The target was an AtuA-like ferredoxin-fold domain-containing protein from Micrococcales.

Target sequence: MKTPCLGDIAHARAGDKGDTSILMIAPYDRADYAALCARLSPTRIAAQFGTVEGRVSVRPSPGLSALTIVLRAQLNGGVTRATTIDPHGKSLSGCLLDMPLFDEAGAS

Starting nanobody, numbered sequentially rather than by an antibody scheme: QLQLVESGGGLVQAGGSLRLSCTASGSVYAEGWFRQGPGKEREFVAYIHVESGNTYYADSVKGRFTISRDNAKNTLYLQMNSLKSEDTAVYYCAAITYSPNSRTVWGKGTRVTVSS

Backbone model:
Amino acid sequence: MKTPCLGDIAHARAGDKGDTSILMIAPYDRADYAALCARLSPTRIAAQFGTVEGRVSVRPSPGLSALTIVLRAQLNGGVTRATTIDPHGKSLSGCLLDMPLFDEAGAS
Amino acid sequence: QLQLVESGGGLVQAGGSLRLSCTASGSVYAEGWFRQGPGKEREFVAYIHVESGNTYYADSVKGRFTISRDNAKNTLYLQMNSLKSEDTAVYYCAAITYSPNSRTVWGKGTRVTVSS
């Protein structure tokens, strides 16, 4: 059974710049932009990627109905850049799009 | 706080129809139906985004279930047709609110039993 996720309503791509991962995400339907923004908090993104909130930045681009998400590398700064890989592996954009739309039942 | 009140559950024969309702006490971005059958984990059924009107369905219910919303009444509906015994479950309404970092709000559920 497919669980509702951001990928149902949005598309994303990932890249890097040095030790930093940069993701762009935009809704398929512009009317869903506000809902997407509400779900893309640094807290939720940090949890999804197994990092801390302080390493996550979210920058809205309202004119493009898109958001830019910046993930600072957790590692010692000299480790390889975040990987953008084909759709057969779980890429950073795939990880972002797997974020649930609805919180798990019974979560406090 | 936002509250969700489901209604419309009951006993129905296989092949029959039933309509579930869920009334929300406040503004929401998206609403959906989930269900939990005997001995199973809660699973997705359908959801709708309030602003766009776009709908999404689990494969197991496509063509049989229709999600819709009356925005004036702030009420979500699930029309269930061609019911099967496998559709027997407690059906839960869920909502995403306009508050950032807000948790998903869940209703208490309404029981649907489909007899053979």

All structures and binding effects here are model predictions, and experiments might show something different.

## Trial 1: Y56R+A94Y

Y56R+A94Y was predicted to fall far short of the reference, meaning the best design so far, here the starting nanobody. Binder Y56 had rested against target I9, and binder A94 against target F102. The variant could not be placed reliably on the target and was dropped. A charge beside I9 or a bulky ring crowding F102 could each have been responsible.

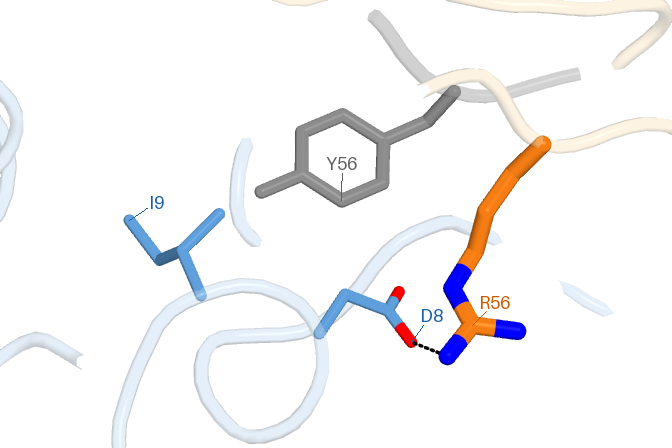
Y56R near target D8 and I9, with the old side chain in gray, the new one in orange and target residues in blue. Each close-up shows one of several predicted models, with close polar atoms joined by dashes; the text goes by what most predictions agree on, which may be fewer bonds.

## Trial 2: G32E+Y56E

I read G32E+Y56E as a large loss for predicted binding. Binder G32 had only grazed target F102, while binder Y56 lay against target I9, and no dependable pose remained once both were replaced. Glutamate probably suited neither hydrophobic neighbor, and at position 56 it may also have been repelled by target D8. The reference stayed as it was.

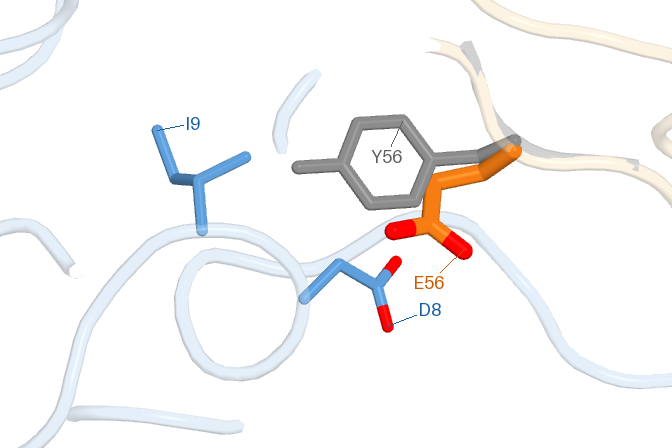
Y56E beside target D8 and I9, with the variant laid onto the reference pose.

## Trial 3: Y47D+S52A

Under Y47D+S52A, modelled affinity for the target went down sharply. Binder Y47 had covered target P4, L101 and F102, and binder S52 had hydrogen-bonded to target D32. The pair removed both an aromatic ring from a nonpolar patch and a hydroxyl from a polar contact, so either change could have contributed. No convincing complex emerged, and neither was kept.

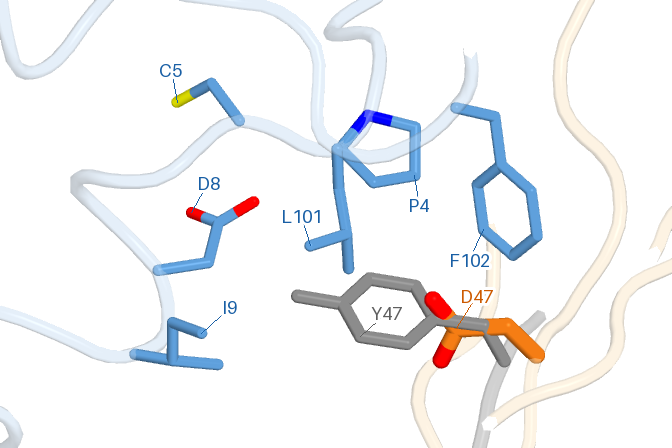
Y47D among target P4, D8, I9, L101 and F102.

## Trial 4: G32L

What G32L produced was much weaker predicted binding. The binder's glycine had made only marginal contact with target F102, and with leucine the binding pose became uncertain. Since leucine is ordinarily a good partner for phenylalanine, size was the likelier problem: having no side chain, G32 may have left room for the target's ring. Glycine stayed.

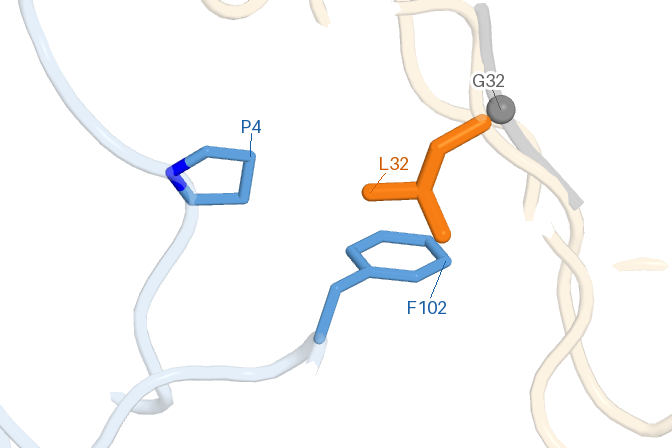
G32L near target P4 and F102, with the variant superimposed on the reference pose.

## Trial 5: N101G

For N101G, the predicted outcome was essentially no change in affinity. Binder N101 had formed a hydrogen bond with target S41, whereas glycine merely brushed target A38 and S41. That bond apparently contributed little, as often happens when water can satisfy the same polar groups. With no advantage over the reference, the change was not adopted.

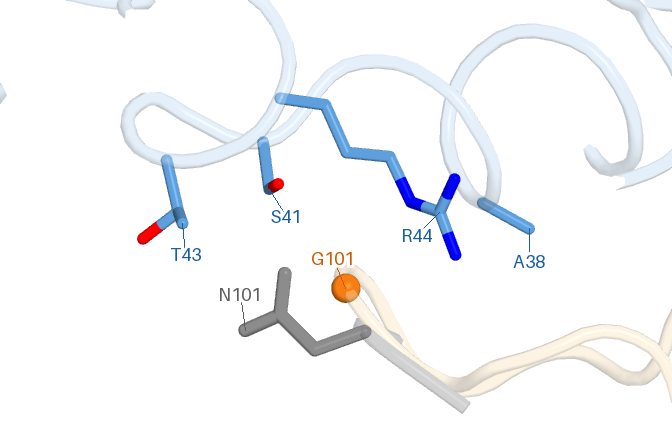
N101G near target A38, S41, T43 and R44.

## Trial 6: Y29W+T104L

Set against the reference, Y29W+T104L underperformed in the predictions and was left behind. Binder Y29 had lain along target A34, A35 and A38, while tryptophan met A35 and R39. At binder position 104, leucine still touched target F102 and D103 but lacked threonine's hydrogen bonds to D103.

Elsewhere, binder F34 lost target P4, binder W106 lost target A105, and binder S102 traded its backbone bond to target R39 for contact with A38. The missing hydrogen bonds were a plausible cause, though this pair alone could not establish that.

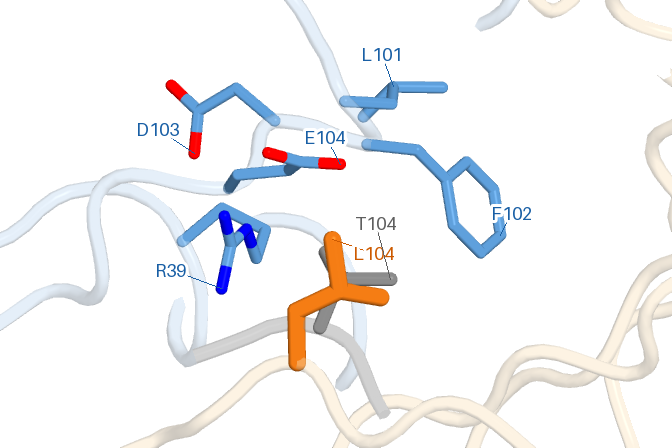
T104L beside target R39, F102 and D103.

## Trial 7: G32R+E51K

As I saw it, G32R+E51K was a heavy loss for computed binding. Binder G32 had sat at the edge of target F102, and binder E51 against target A31. The variant had no trustworthy pose and was discarded. Arginine, like glutamate and leucine before it, may have been too large for position 32, although the lysine's share of the loss could not be separated.

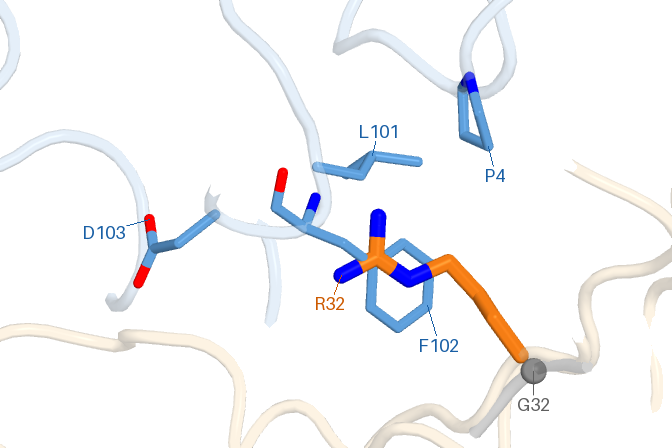
G32R near target P4, L101, F102 and D103, with the variant overlaid on the reference pose.

## Trial 8: T104L

Under T104L alone, predicted affinity fell steeply. Binder T104 had combined packing against target F102 and D103 with hydrogen bonds to D103, and its replacement left no reliable binding arrangement. Leucine is larger and has no hydroxyl, which suggested that hydrophobic contact was not enough here. The contacts did not explain why the loss had been milder alongside Y29W. Threonine was retained.

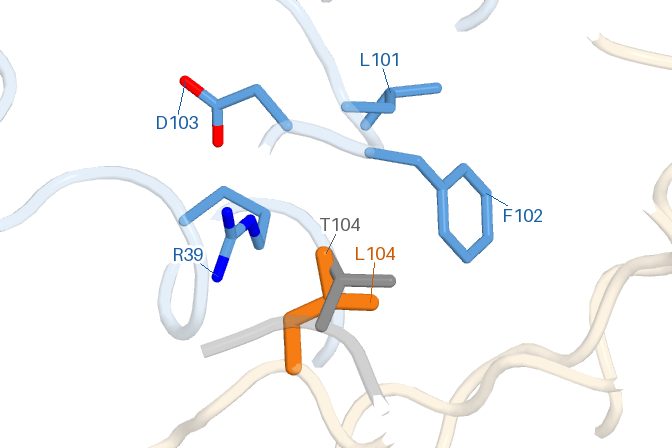
T104L with target R39, L101, F102 and D103.

## Trial 9: N54Y

N54Y produced weaker modelled binding and was not kept. Binder N54 had hydrogen-bonded to target D29. Tyrosine instead leaned on target D29 and D32 without that bond, and binder Y56 lost its contact with target I9. A small amide seemed to suit this acidic loop better than a large ring, which may also have disturbed its neighbor.

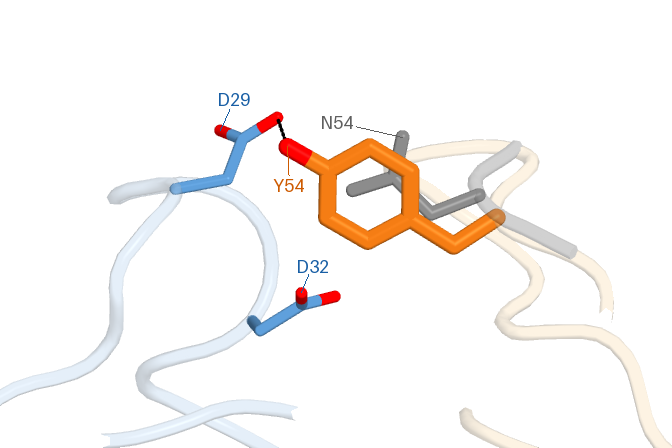
N54Y beside target D29 and D32.

## Trial 10: E51A+S99A

For E51A+S99A, the prediction was a gain of affinity, and this variant became the reference. Binder position 51 touched target A31 both before and after, while position 99 had no lasting target contact in either form. Binder S52 gained contact with target D29 and binder W106 with target E104, though binder N54 lost its hydrogen bond to D29.

Removing a negative charge near target D29 and D32 may have eased repulsion. An indirect effect of S99A on its own loop was also possible, so the credit belonged to the pair.

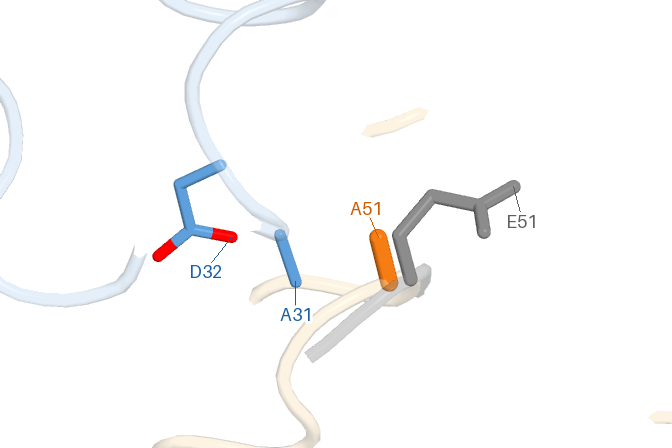
E51A next to target A31 and D32.

## Trial 11: T104Q

T104Q was computed to underperform the new reference by a wide margin. Glutamine preserved the packing against target F102 and D103 and a hydrogen bond to the D103 backbone, but the bond from the binder's own backbone disappeared. So did those from binder Y47 to target D8 and binder N101 to target S41. Polarity alone seemed insufficient, perhaps because a longer side chain held the backbones apart. T104 stayed.

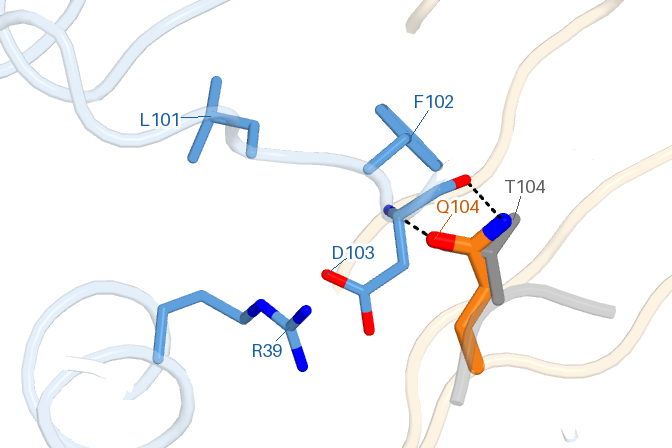
T104Q near target R39, L101, F102 and D103.

## Trial 12: Y47D

I took Y47D to be a major loss for predicted binding. In the reference, binder Y47 contacted target P4, D8, L101 and F102 and hydrogen-bonded to D8. Aspartate gave no credible pose, this time without S52A, and was again set aside. A carboxylate was probably costly to bury against a nonpolar patch, especially beside the like charge of target D8.

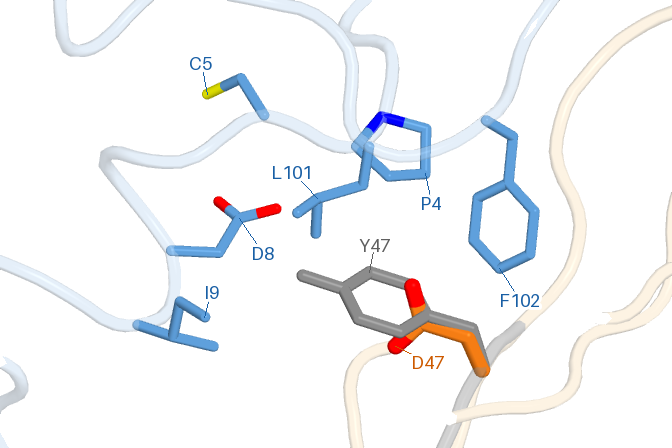
Y47D among target P4, D8, L101 and F102, with the variant placed on the reference pose.

## Trial 13: I96N

Under I96N, expected affinity went up substantially, and the variant became the reference. Binder I96 had rested on target F102. Asparagine kept that contact and added a hydrogen bond to the backbone of target L101, while binder A30 also came against F102. Even hydrophobic residues have polar backbone groups, and satisfying one without giving up the neighboring packing probably accounted for the gain.

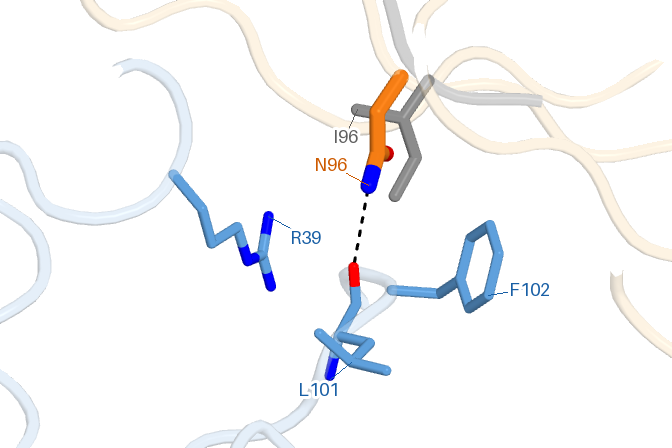
I96N beside target R39, L101 and F102.

## Trial 14: Y47N+H49L

What Y47N+H49L produced was tighter predicted binding, and both changes entered the reference. Binder N47 touched only target F102, giving up tyrosine's contacts with P4, D8 and L101. Binder L49 met target I9 and D32, as histidine had. Binder Y29 gained target R39, while binder Y56 lost a hydrogen bond to the backbone of target D8.

Leucine may have matched I9 better, but the contacts did not clearly explain the gain, and neither change was tested alone. The ring at 47 was dispensable in this setting, which pointed toward charge as the trouble with aspartate.

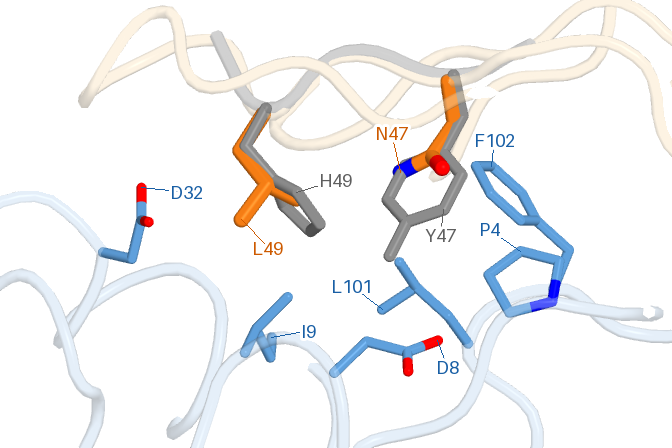
Y47N+H49L with target P4, D8, I9, D32, L101 and F102.

## Trial 15: Y98F+T104R

The predicted outcome for Y98F+T104R was a loss of affinity, so the reference stood. Binder Y98 had touched target A34 and A38, but phenylalanine reached only A34. Arginine at binder position 104 kept the backbone-mediated bonds with target D103 but lost the bond between side chains and the packing against target F102.

The pose shifted: binder F34 moved from target F102 to A105, binder L49 moved from target D32 to L101 and F102, and binder F44 left target P4. Arginine's length may have displaced the binder, though Y98F could have contributed.

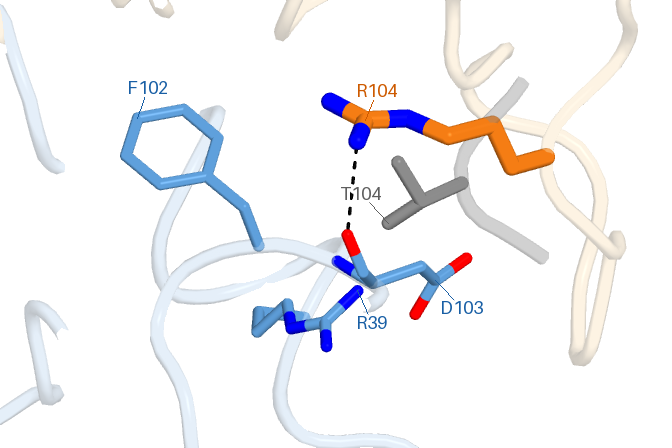
T104R near target R39, F102 and D103.

## Trial 16: A94M+T104K

A94M+T104K ranked far below the reference in predicted binding and was dropped. Binder A94 had skimmed target F102, and methionine only skimmed D103. Lysine at binder position 104 touched target D103 and S108, without threonine's hydrogen bonds or its F102 contact.

The binder moved again, bringing its L49 and Y56 onto target F102 and its D59 onto target M1, while its L49 and S52 lost contacts with the target's D29 and D32 loop. Added bulk at either changed position may have outweighed any attraction between lysine and the acidic target.

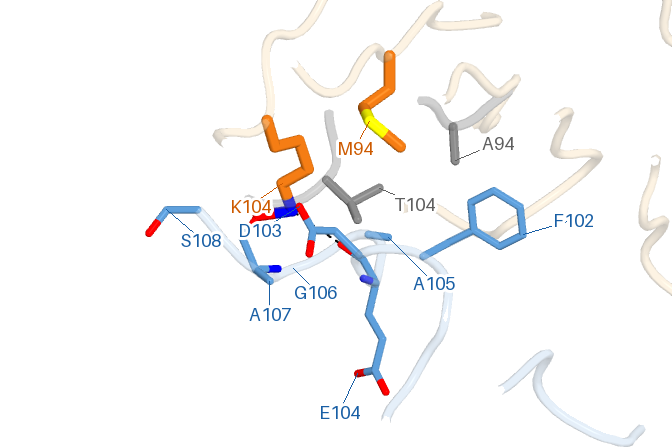
A94M+T104K along the target stretch from F102 to S108.

## Trial 17: E31Y

To my eye, E31Y was a non-event for predicted binding. Glutamate and tyrosine at this binder position both made only glancing contact with target F102. Binder A94 settled against F102 without evident benefit. The side chain at 31 probably contributed little to the interface, and the reference was unchanged.

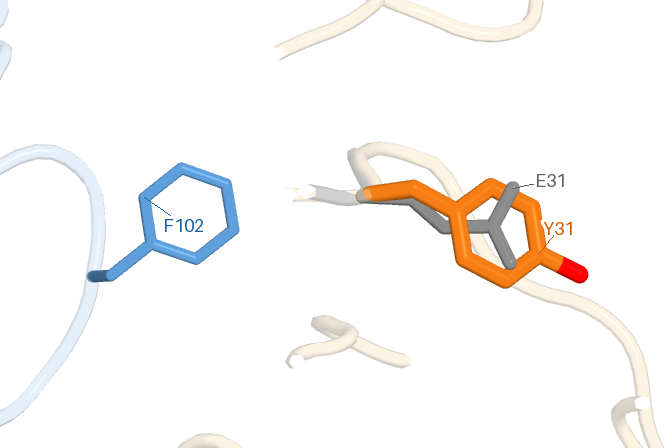
E31Y near target F102.

## The final design and what the predictions favored

The best design carried Y47N+H49L+E51A+I96N+S99A. It ranked far above the start in predicted binding, and its interface was modelled with confidence.

Final sequence: QLQLVESGGGLVQAGGSLRLSCTASGSVYAEGWFRQGPGKEREFVANILVASGNTYYADSVKGRFTISRDNAKNTLYLQMNSLKSEDTAVYYCAANTYAPNSRTVWGKGTRVTVSS

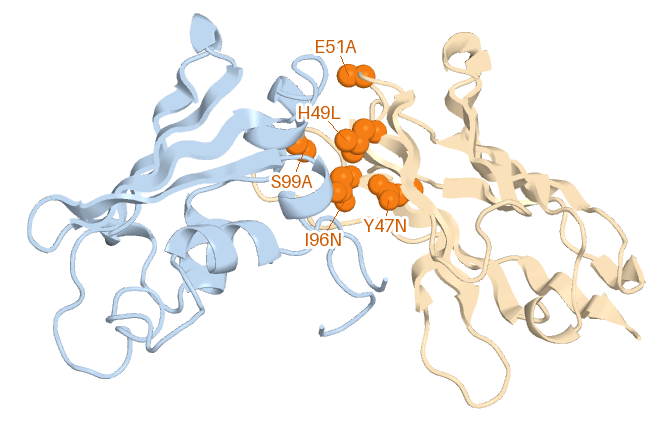
The whole final complex, with the target in pale blue, the binder in pale orange and side chains that differ from the start as orange spheres.

The predictions favored a binder fitted around target F102 and hydrogen-bonded to the backbone on either side. Binder A30, F34, N47, N96 and T104 surrounded F102, with N96 bonding to target L101 and binder T104 and W106 to target D103. Short polar side chains were preferred at 96 and 104, asparagine and threonine respectively, along with glycine at 32.

Around that center, binder Y29 and Y98 lay along the target helix bearing A38, binder F44 met target P4, and binder L49 and Y56 covered target I9. At the target's acidic D29 and D32 loop, the favored binder residues were small and uncharged: A51, S52 and N54.

The predictions disfavored added bulk at binder position 32, aspartate at 47, tyrosine at 54 and every longer side chain tried at 104. Charges at 56 and larger residues at 94 also looked worth avoiding, though they were tested only alongside other changes.